# An antibody Fv against a cyanobacterial DUF2288 protein

The target is a DUF2288 domain-containing protein from an unclassified Cyanobacterium.

Target sequence: MSDLKTQLQEQIAEIDWKDLIPHAQRDVIIVVHDNLDLIEVANAIALNDTKTIENLISEQLIQKPNTEQLSQWNSQPTTQFQTVIVQPFVLIKNCQ

Starting Fv, heavy chain (HC) and light chain (LC), each numbered sequentially: VH: QVQLVQSGAEVKKPGSSVKVSCKASGGAFTMYIYSWVRQAPGQGLEWMGGILPFSGSINYAQKFQGRVTITADESTSTAYMELSSLRSEDTAVYYCARTVGKTSRLRFLAIWGQGTMVTVSS VL: DIQMTQSPSTLSASVGDRVTITCRASQSISDYLAWYQQKPGKAPKLLIYKASTLQSGVPSRFSGSGSGTEFTLTISSLQPDDFATYYCQQGYSEILTFGGGTKVEIK

A model of the two together, with the target as the first chain:
């Protein structure tokens, strides 16, 4: 478990929206609420912790990008996100 | 330790193509930008292009547009550069290099391969 | 493309000298500039990035300054290991460009 979090931490990158667009087009982006720790969410998904995942979804703390977010980010393609890959998903969280 | 290991030296005839590989060790292969830089004998450094494997985004220097193809293979952590329609002026050492950080904005080359000599002669 | 003009092209110096190399960009690049050292037969080595940030393992006698269009690399007291060719490189654009190089030779 700590080994996996270390591996996930090593994968975190700061990526512009323009480079996330191909993943958004494949519908694999998960938006993580600003108040959450990206690595904790990534770890839960990687371990298939279905109880935690279901709670996060029901609380709207993780979700797919909505139409307003996509419109905003497409108009400002240099917006940066903390990004981590948990195959097949790409988890993103606002840097700012 | 992070290393970039390139394929070996090549001797090519004019009009042919060369494909150079660059295998990256270490994690997070897709999250760095990999650039190709060449240096002809006695000359300076010339950036050819770069790829961010995460997005597949590729940029080429105008001089090489149409002759260079840069690709990446995530499953083998390997970047490739192919230069076609070779001329004697393409005789150079070809380097691959990786950016300093995991960000799409810091375009500074911290890790370099050992270089691949490509000689184009008739 | 953003043109990078480096001066001088060749510089003769003695051990202990203060050496200054300049780099000028054809347009503002903010502080998105790196300096590299290269010795014959070897790959370039990153010394400084983001104009003034020293790369890990680089001796403190190396320093960088500048912003906008004018940048300098300074070696405060030249050592025998510092005879090499130095290149600047802008990373502001997605299309990277290098300066022409400055060869630092023993006097």
């Amino acid at each position: 478990m700590s080994d996996l979090k270390t591996q996930l931490q090593e994968q975190i990158a700061e990526i512009d929206w323009k480079d996330l667009i191909p993943h958004a087009q494949r519908d694999v982006i998960i938006v993580v609420h600003d108040n959450l720790d990206l690595i904790e969410v990534a770890n839960a998904i990687a371990l298939n912790d279905t109880k935690t995942i279901e709670n996060l979804i029901s609380e709207q703390l993780i979700q797919k990008p909505n139409t307003e977010q996509l419109s905003q980010w497409n108009s400002q393609p240099t917006t940066q996100f903390q990004t981590v890959i948990v195959q097949p998903f790409v988890l993103i969280k606002n840097c700012q | 330790q992070v290393q970039l290991v390139q394929s070996g030296a090549e001797v090519k005839k004019p009009g042919s193509s060369v494909k150079v590989s660059c295998k990256a060790s270490g994690g997070a292969f897709t999250m760095y930008i990999y650039s190709w830089v060449r240096q002809a004998p006695g000359q300076g450094l010339e950036w050819m292009g770069g790829i961010l494997p995460f997005s597949g985004s590729i940029n080429y220097a105008q001089k090489f547009q149409g002759r260079v193809t840069i690709t990446a293979d995530e499953s083998t952590s390997t970047a490739y550069m192919e230069l076609s329609s070779l001329r004697s002026e393409d005789t150079a050492v070809y380097y691959c290099a990786r950016t300093v950080g995991k960000t799409s904005r810091l375009r500074f080359l911290a890790i370099w391969g050992q270089g691949t000599m490509v000689t184009v002669s008739s | 493309d953003i043109q990078m003009t480096q001066s001088p092209s060749t510089l003769s110096a003695s051990v202990g000298d203060r050496v200054t190399i300049t780099c000028r960009a054809s347009q503002s690049i903010s502080d998105y500039l790196a300096w590299y050292q290269q010795k014959p037969g070897k790959a370039p080595k990153l010394l400084i990035y983001k104009a003034s940030t020293l790369q890990s393992g680089v001796p403190s006698r190396f320093s960088g300054s500048g912003s906008g269009t004018e940048f300098t690399l300074t070696i405060s007291s030249l050592q025998p290991d510092d005879f090499a060719t130095y290149y600047c490189q802008q990373g502001y654009s997605e299309i990277l460009t290098f300066g022409g190089g400055t060869k630092v030779e023993i006097k």

All structures and changes in binding described here are predicted, and none has been measured.

## The CDR-H2 and CDR-H3 loops

The first mutant, HC F54M/R105M, is expected to be a much weaker binder than the starting design, which serves as the reference. In CDR-H2, Phe54 rests against target Ile15, Leu20, His23, Thr83, Ile85 and Val90, a largely nonpolar patch where helix meets strands. In CDR-H3, Arg105 forms a salt bridge with target Asp16, hydrogen-bonds to the Thr78 backbone and lies against Gln80. Methionine offers neither a ring nor a charge, but the mutant cannot be placed reliably, and the two changes cannot be weighed separately.

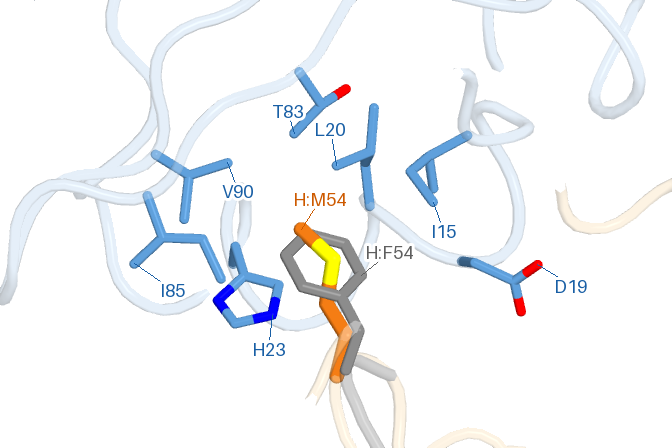
HC F54M near target Ile15, Leu20, His23 and Ile85, with the old side chain gray, the new one orange and target residues blue. Throughout, dashed lines are the polar contacts of just the one model drawn; the description keeps to bonds found in a majority of the models.

With HC S55E, the modelled interaction gets far weaker. Ser55, in CDR-H2, sits against target Asp19 and hydrogen-bonds to it. Glutamate would bring a longer, negative side chain up to that carboxylate, so repulsion and crowding are likely causes, though no dependable binding geometry emerges to confirm them.

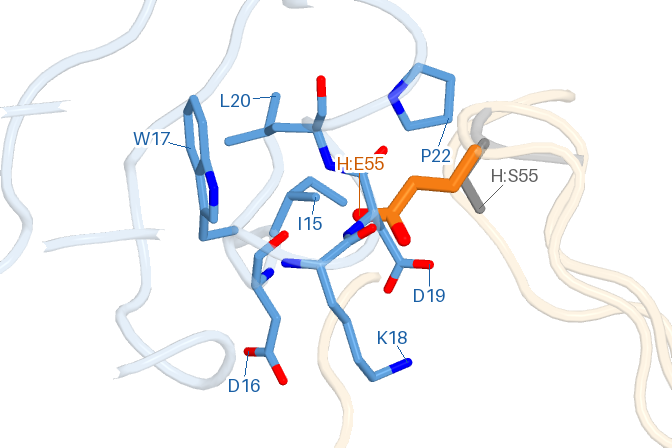
HC S55E, laid onto the reference pose, near target Asp16, Lys18 and Asp19.

HC V100N performs about as well as the reference in silico. Neither valine nor the more polar asparagine keeps a steady hold on the target from this CDR-H3 position, which fits the indifference. Val100 stays for now.

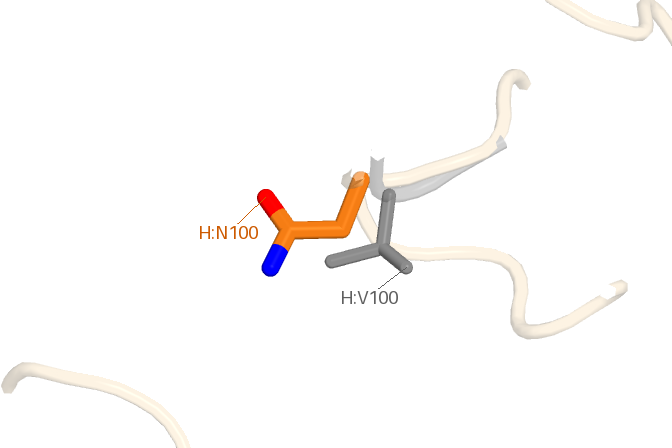
HC V100N, with no target residue close enough to be drawn.

## Around target Ile15 and Asp19

HC Y32A/L52F outperforms the starting design in silico. Position 32, in CDR-H1, makes no lasting target contact as tyrosine or alanine. In CDR-H2, Leu52 touches only target Asp19, whereas Phe52 also reaches Ile15, plausibly because its broad ring covers more nonpolar surface. Elsewhere, HC Met31 gains contact with target Thr83, and HC Lys102 settles against Glu10 and bonds to the Gln9 backbone, while HC Ser104 loses a hydrogen bond to Asp16. Neither change is tested alone, so the credit belongs to the pair. This mutant becomes the reference.

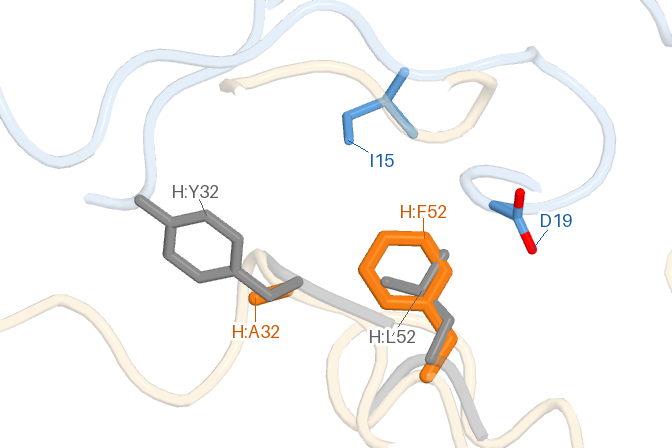
HC Y32A/L52F, with target Ile15 and Asp19.

HC F54M, this time alone, makes the modelled interaction much weaker. Met54 keeps contact with target Ile15, Leu20, His23 and Ile85, and its backbone still hydrogen-bonds to His23, but it lets go of Asp19, Thr83 and Val90. A new contact between HC Met31 and target Val84 does not compensate. Hydrophobicity alone seems insufficient here: a slim, flexible chain covers less of the patch than a flat ring.

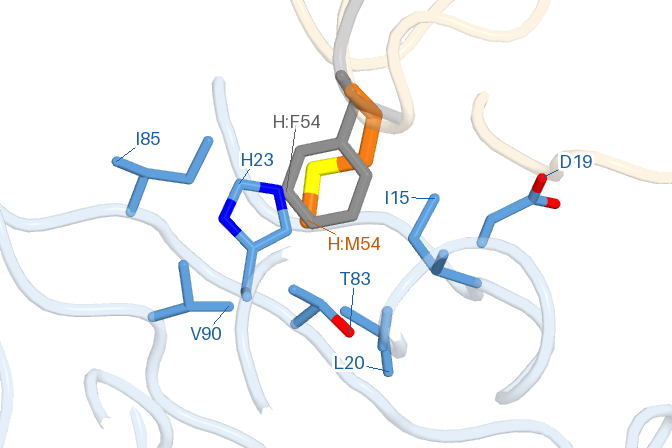
HC F54M among target Ile15, Asp19, Leu20, His23, Thr83, Ile85 and Val90.

The double mutant HC F52Y/R105Q is expected to be a weaker binder than the reference. Tyr52 stays on target Asp19 but loses Ile15. Gln105 preserves arginine's contacts with target Thr78 and Gln80, yet trades the Asp16 salt bridge for a neutral hydrogen bond. HC Ser104 regains its bond to Asp16, and HC Lys102 loses its bond to Gln9. Reduced nonpolar contact, the missing charge or both could account for the decline.

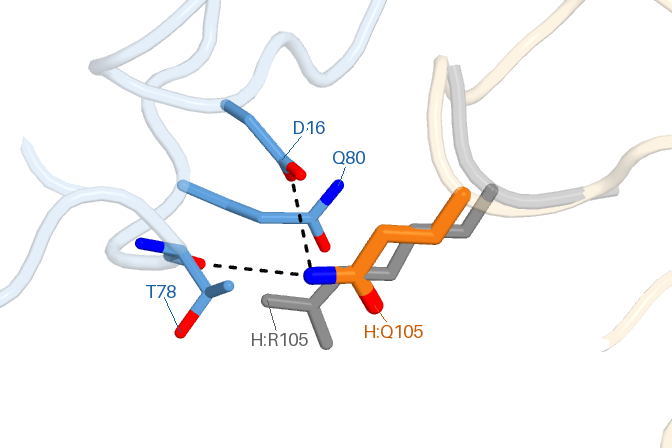
HC R105Q, with target Asp16, Thr78 and Gln80.

HC Y34F leaves the modelled interaction essentially unchanged. This CDR-H1 residue has no persistent target contact with or without its hydroxyl, and the reference keeps tyrosine.

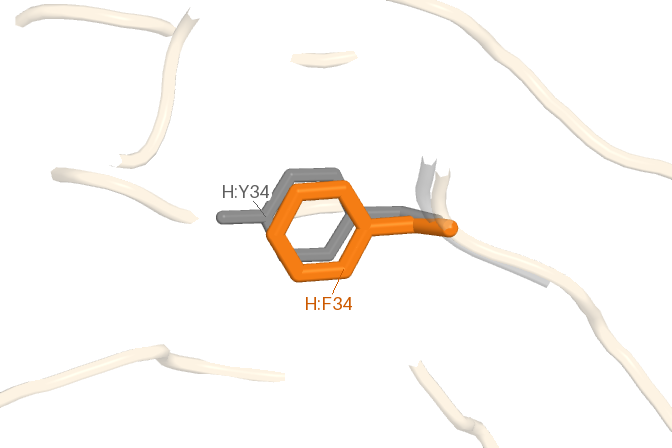
HC Y34F, with no target residue near enough to show.

HC F54Y underperforms by a wide margin in silico. Tyrosine retains the ring that lies among target Ile15, Leu20, Ile85 and Val90, but adds a hydroxyl, and the complex no longer has a trustworthy pose. The patch may lack room for that group, or a partner to repay the cost of taking it out of water.

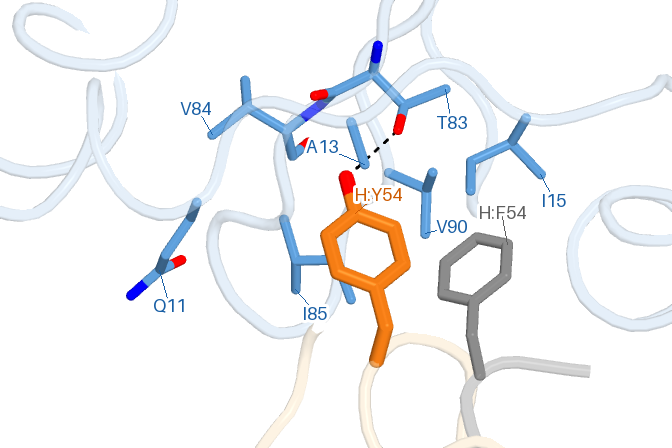
HC F54Y near target Ile15, Thr83, Ile85 and Val90.

## The target's Ala13 to Asp16 strand and its surroundings

With HC T103S, the modelled interaction gets stronger. Thr103, in CDR-H3, hydrogen-bonds to the target Glu14 backbone and to Gln80, while Ser103 only grazes these residues and Ala13. HC Lys102 also loses its contacts with target Gln9, Glu10 and Ala13. These losses do not explain a gain, although removing threonine's methyl branch might let the loop sit more easily. Ser103 joins the reference.

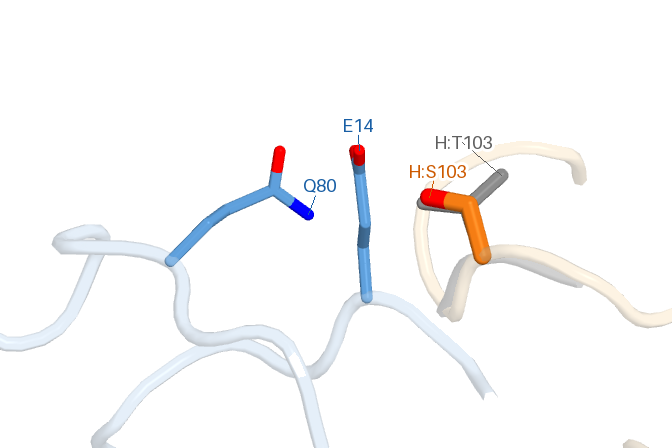
HC T103S, with target Glu14 and Gln80.

HC F54Y/S57F is expected to be a far weaker binder. Ser57, in CDR-H2, only brushes target Asp19, and phenylalanine would add bulk there. No reliable pose is found. Since Tyr54 alone has the same effect on the previous reference, little can be learned about Phe57.

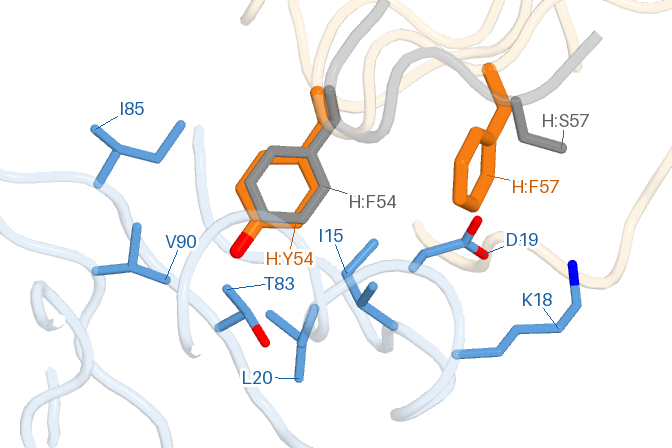
HC F54Y/S57F near target Ile15, Lys18, Asp19 and Ile85.

For HC F54A/S103K, the modelled interaction weakens sharply. Alanine removes the ring from the target's nonpolar patch, and lysine puts a long, positive chain where serine skims target Glu14. The mutant's placement is too uncertain to show whether those charges pair. The missing ring is a likely cause, but a share for Lys103 cannot be excluded.

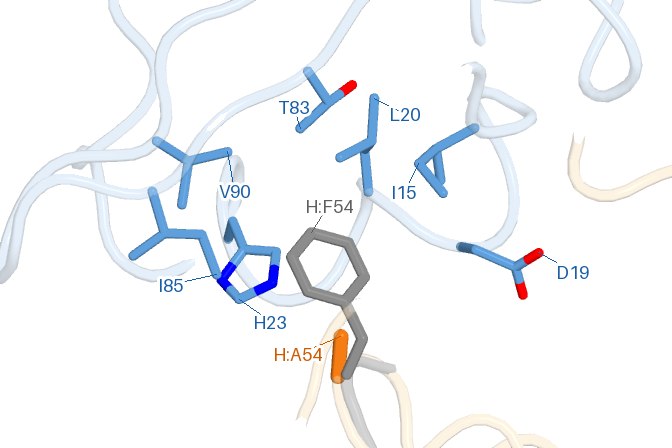
HC F54A, with target Ile15, Leu20, His23, Ile85 and Val90.

Repeated on the Ser103 reference, HC Y34F again makes no appreciable difference in silico. Both rings lack steady contact with the target, and Tyr34 remains.

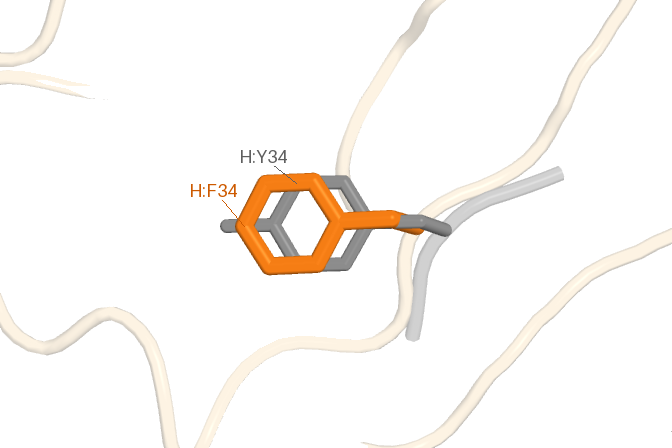
HC Y34F, with no target residue within drawing range.

HC F54D/S57K greatly underperforms the reference in silico. Lys57 could in principle pair with target Asp19, but the complex has no dependable geometry in which to see this. Asp54 replaces the ring with a short carboxylate that would be costly to bury against target Ile15 and Leu20. That fits the other results at position 54, though it leaves the effect of Lys57 unknown.

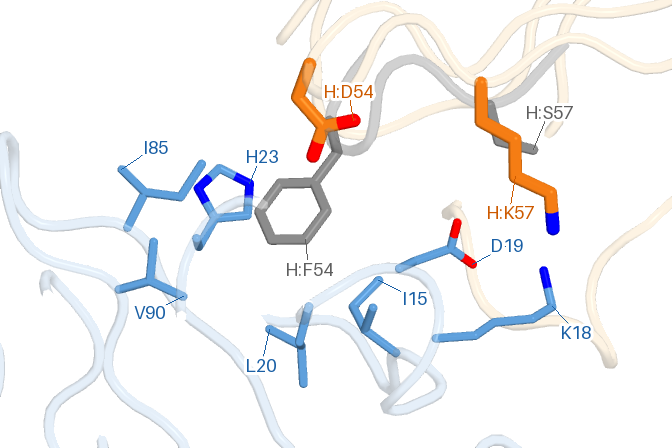
HC F54D/S57K, laid onto the reference pose, near target Ile15, Asp19 and Leu20.

HC V100N, now made alongside Ala32, Phe52 and Ser103, is expected to be a stronger binder than the reference. Position 100 still has no stable target contact. HC Lys102 gains a hydrogen bond to the target Glu10 backbone, while HC Met31 loses touch with Ile15. An indirect effect on the shape of CDR-H3 is possible, and since the same change is neutral in the starting design, any benefit appears to depend on context. Asn100 is carried forward.

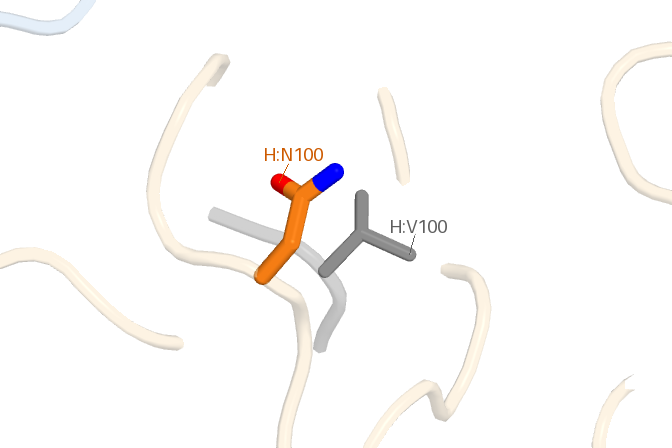
HC V100N, with no target residue close enough to appear.

With HC F52I/F54E, the modelled interaction gets much weaker. The binder shifts: Ile52 loses phenylalanine's contacts with target Ile15 and Asp19, and Glu54 leaves the nonpolar patch, making only glancing contact with Glu10. HC Ser55 separates from target Asp19 and HC Thr30 from Ile85, while HC Ser103 picks up a hydrogen bond to Gln80. Losing both rings and adding a charge probably unseats CDR-H2, though the separate contributions are unresolved.

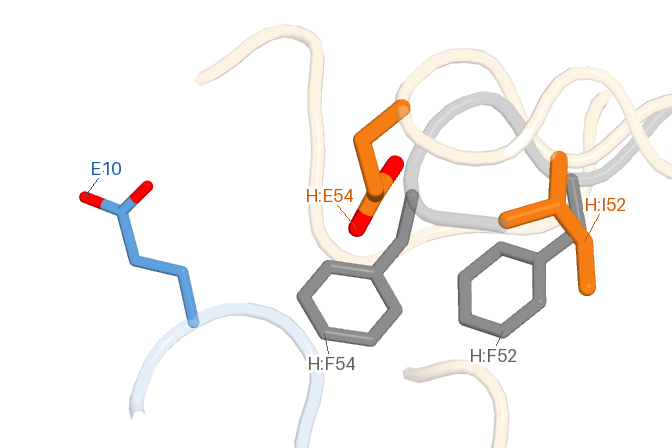
HC F52I/F54E, with target Glu10 and the old binder laid onto the new pose.

## The interface as a whole

The best design overall carries HC Y32A/L52F/V100N/T103S. It is expected to be a much stronger binder than the starting Fv, and its interface is modelled with confidence.

Final sequences: VH: QVQLVQSGAEVKKPGSSVKVSCKASGGAFTMAIYSWVRQAPGQGLEWMGGIFPFSGSINYAQKFQGRVTITADESTSTAYMELSSLRSEDTAVYYCARTNGKSSRLRFLAIWGQGTMVTVSS VL: DIQMTQSPSTLSASVGDRVTITCRASQSISDYLAWYQQKPGKAPKLLIYKASTLQSGVPSRFSGSGSGTEFTLTISSLQPDDFATYYCQQGYSEILTFGGGTKVEIK

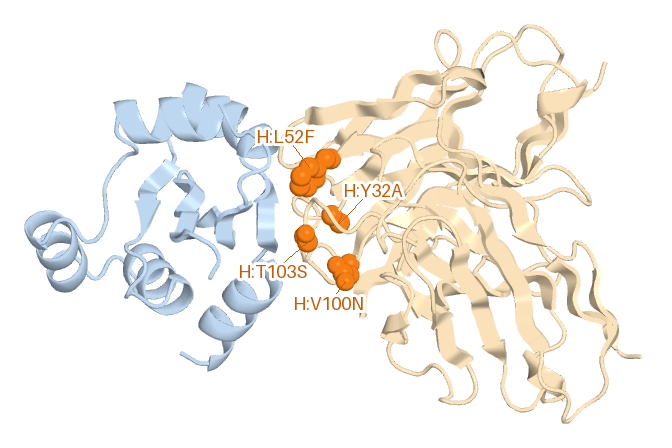
The final complex, with the target pale blue, the binder pale orange and side chains that differ from the start as orange spheres.

Above all, the predictions favor phenylalanine at HC 54, against the target patch around Ile15, Leu20, His23, Ile85 and Val90. Methionine and tyrosine are poor substitutes, and every mutant with a small or acidic residue there also fares badly. Beside it, they favor the small hydroxyl of HC Ser55 over glutamate at target Asp19, and HC Phe52 reaching Ile15, although Phe52 is supported only in combination with Ala32. HC Thr30 and Met31 extend the contact over target Ile85.

In CDR-H3, the favored design pairs the backbones of HC Lys102 and Ser104 with that of target Glu14, and keeps the positive HC Arg105 at Asp16, a residue replaced only in double mutants. Ser103 and, in this context, Asn100 help for reasons the contacts leave unclear. At target Lys18, LC Glu94 forms a salt bridge and HC Arg107 brings a like charge close, but neither is tested. The predictions argue most clearly against losing the plain aromatic ring at HC 54 and against placing an acid beside target Asp19.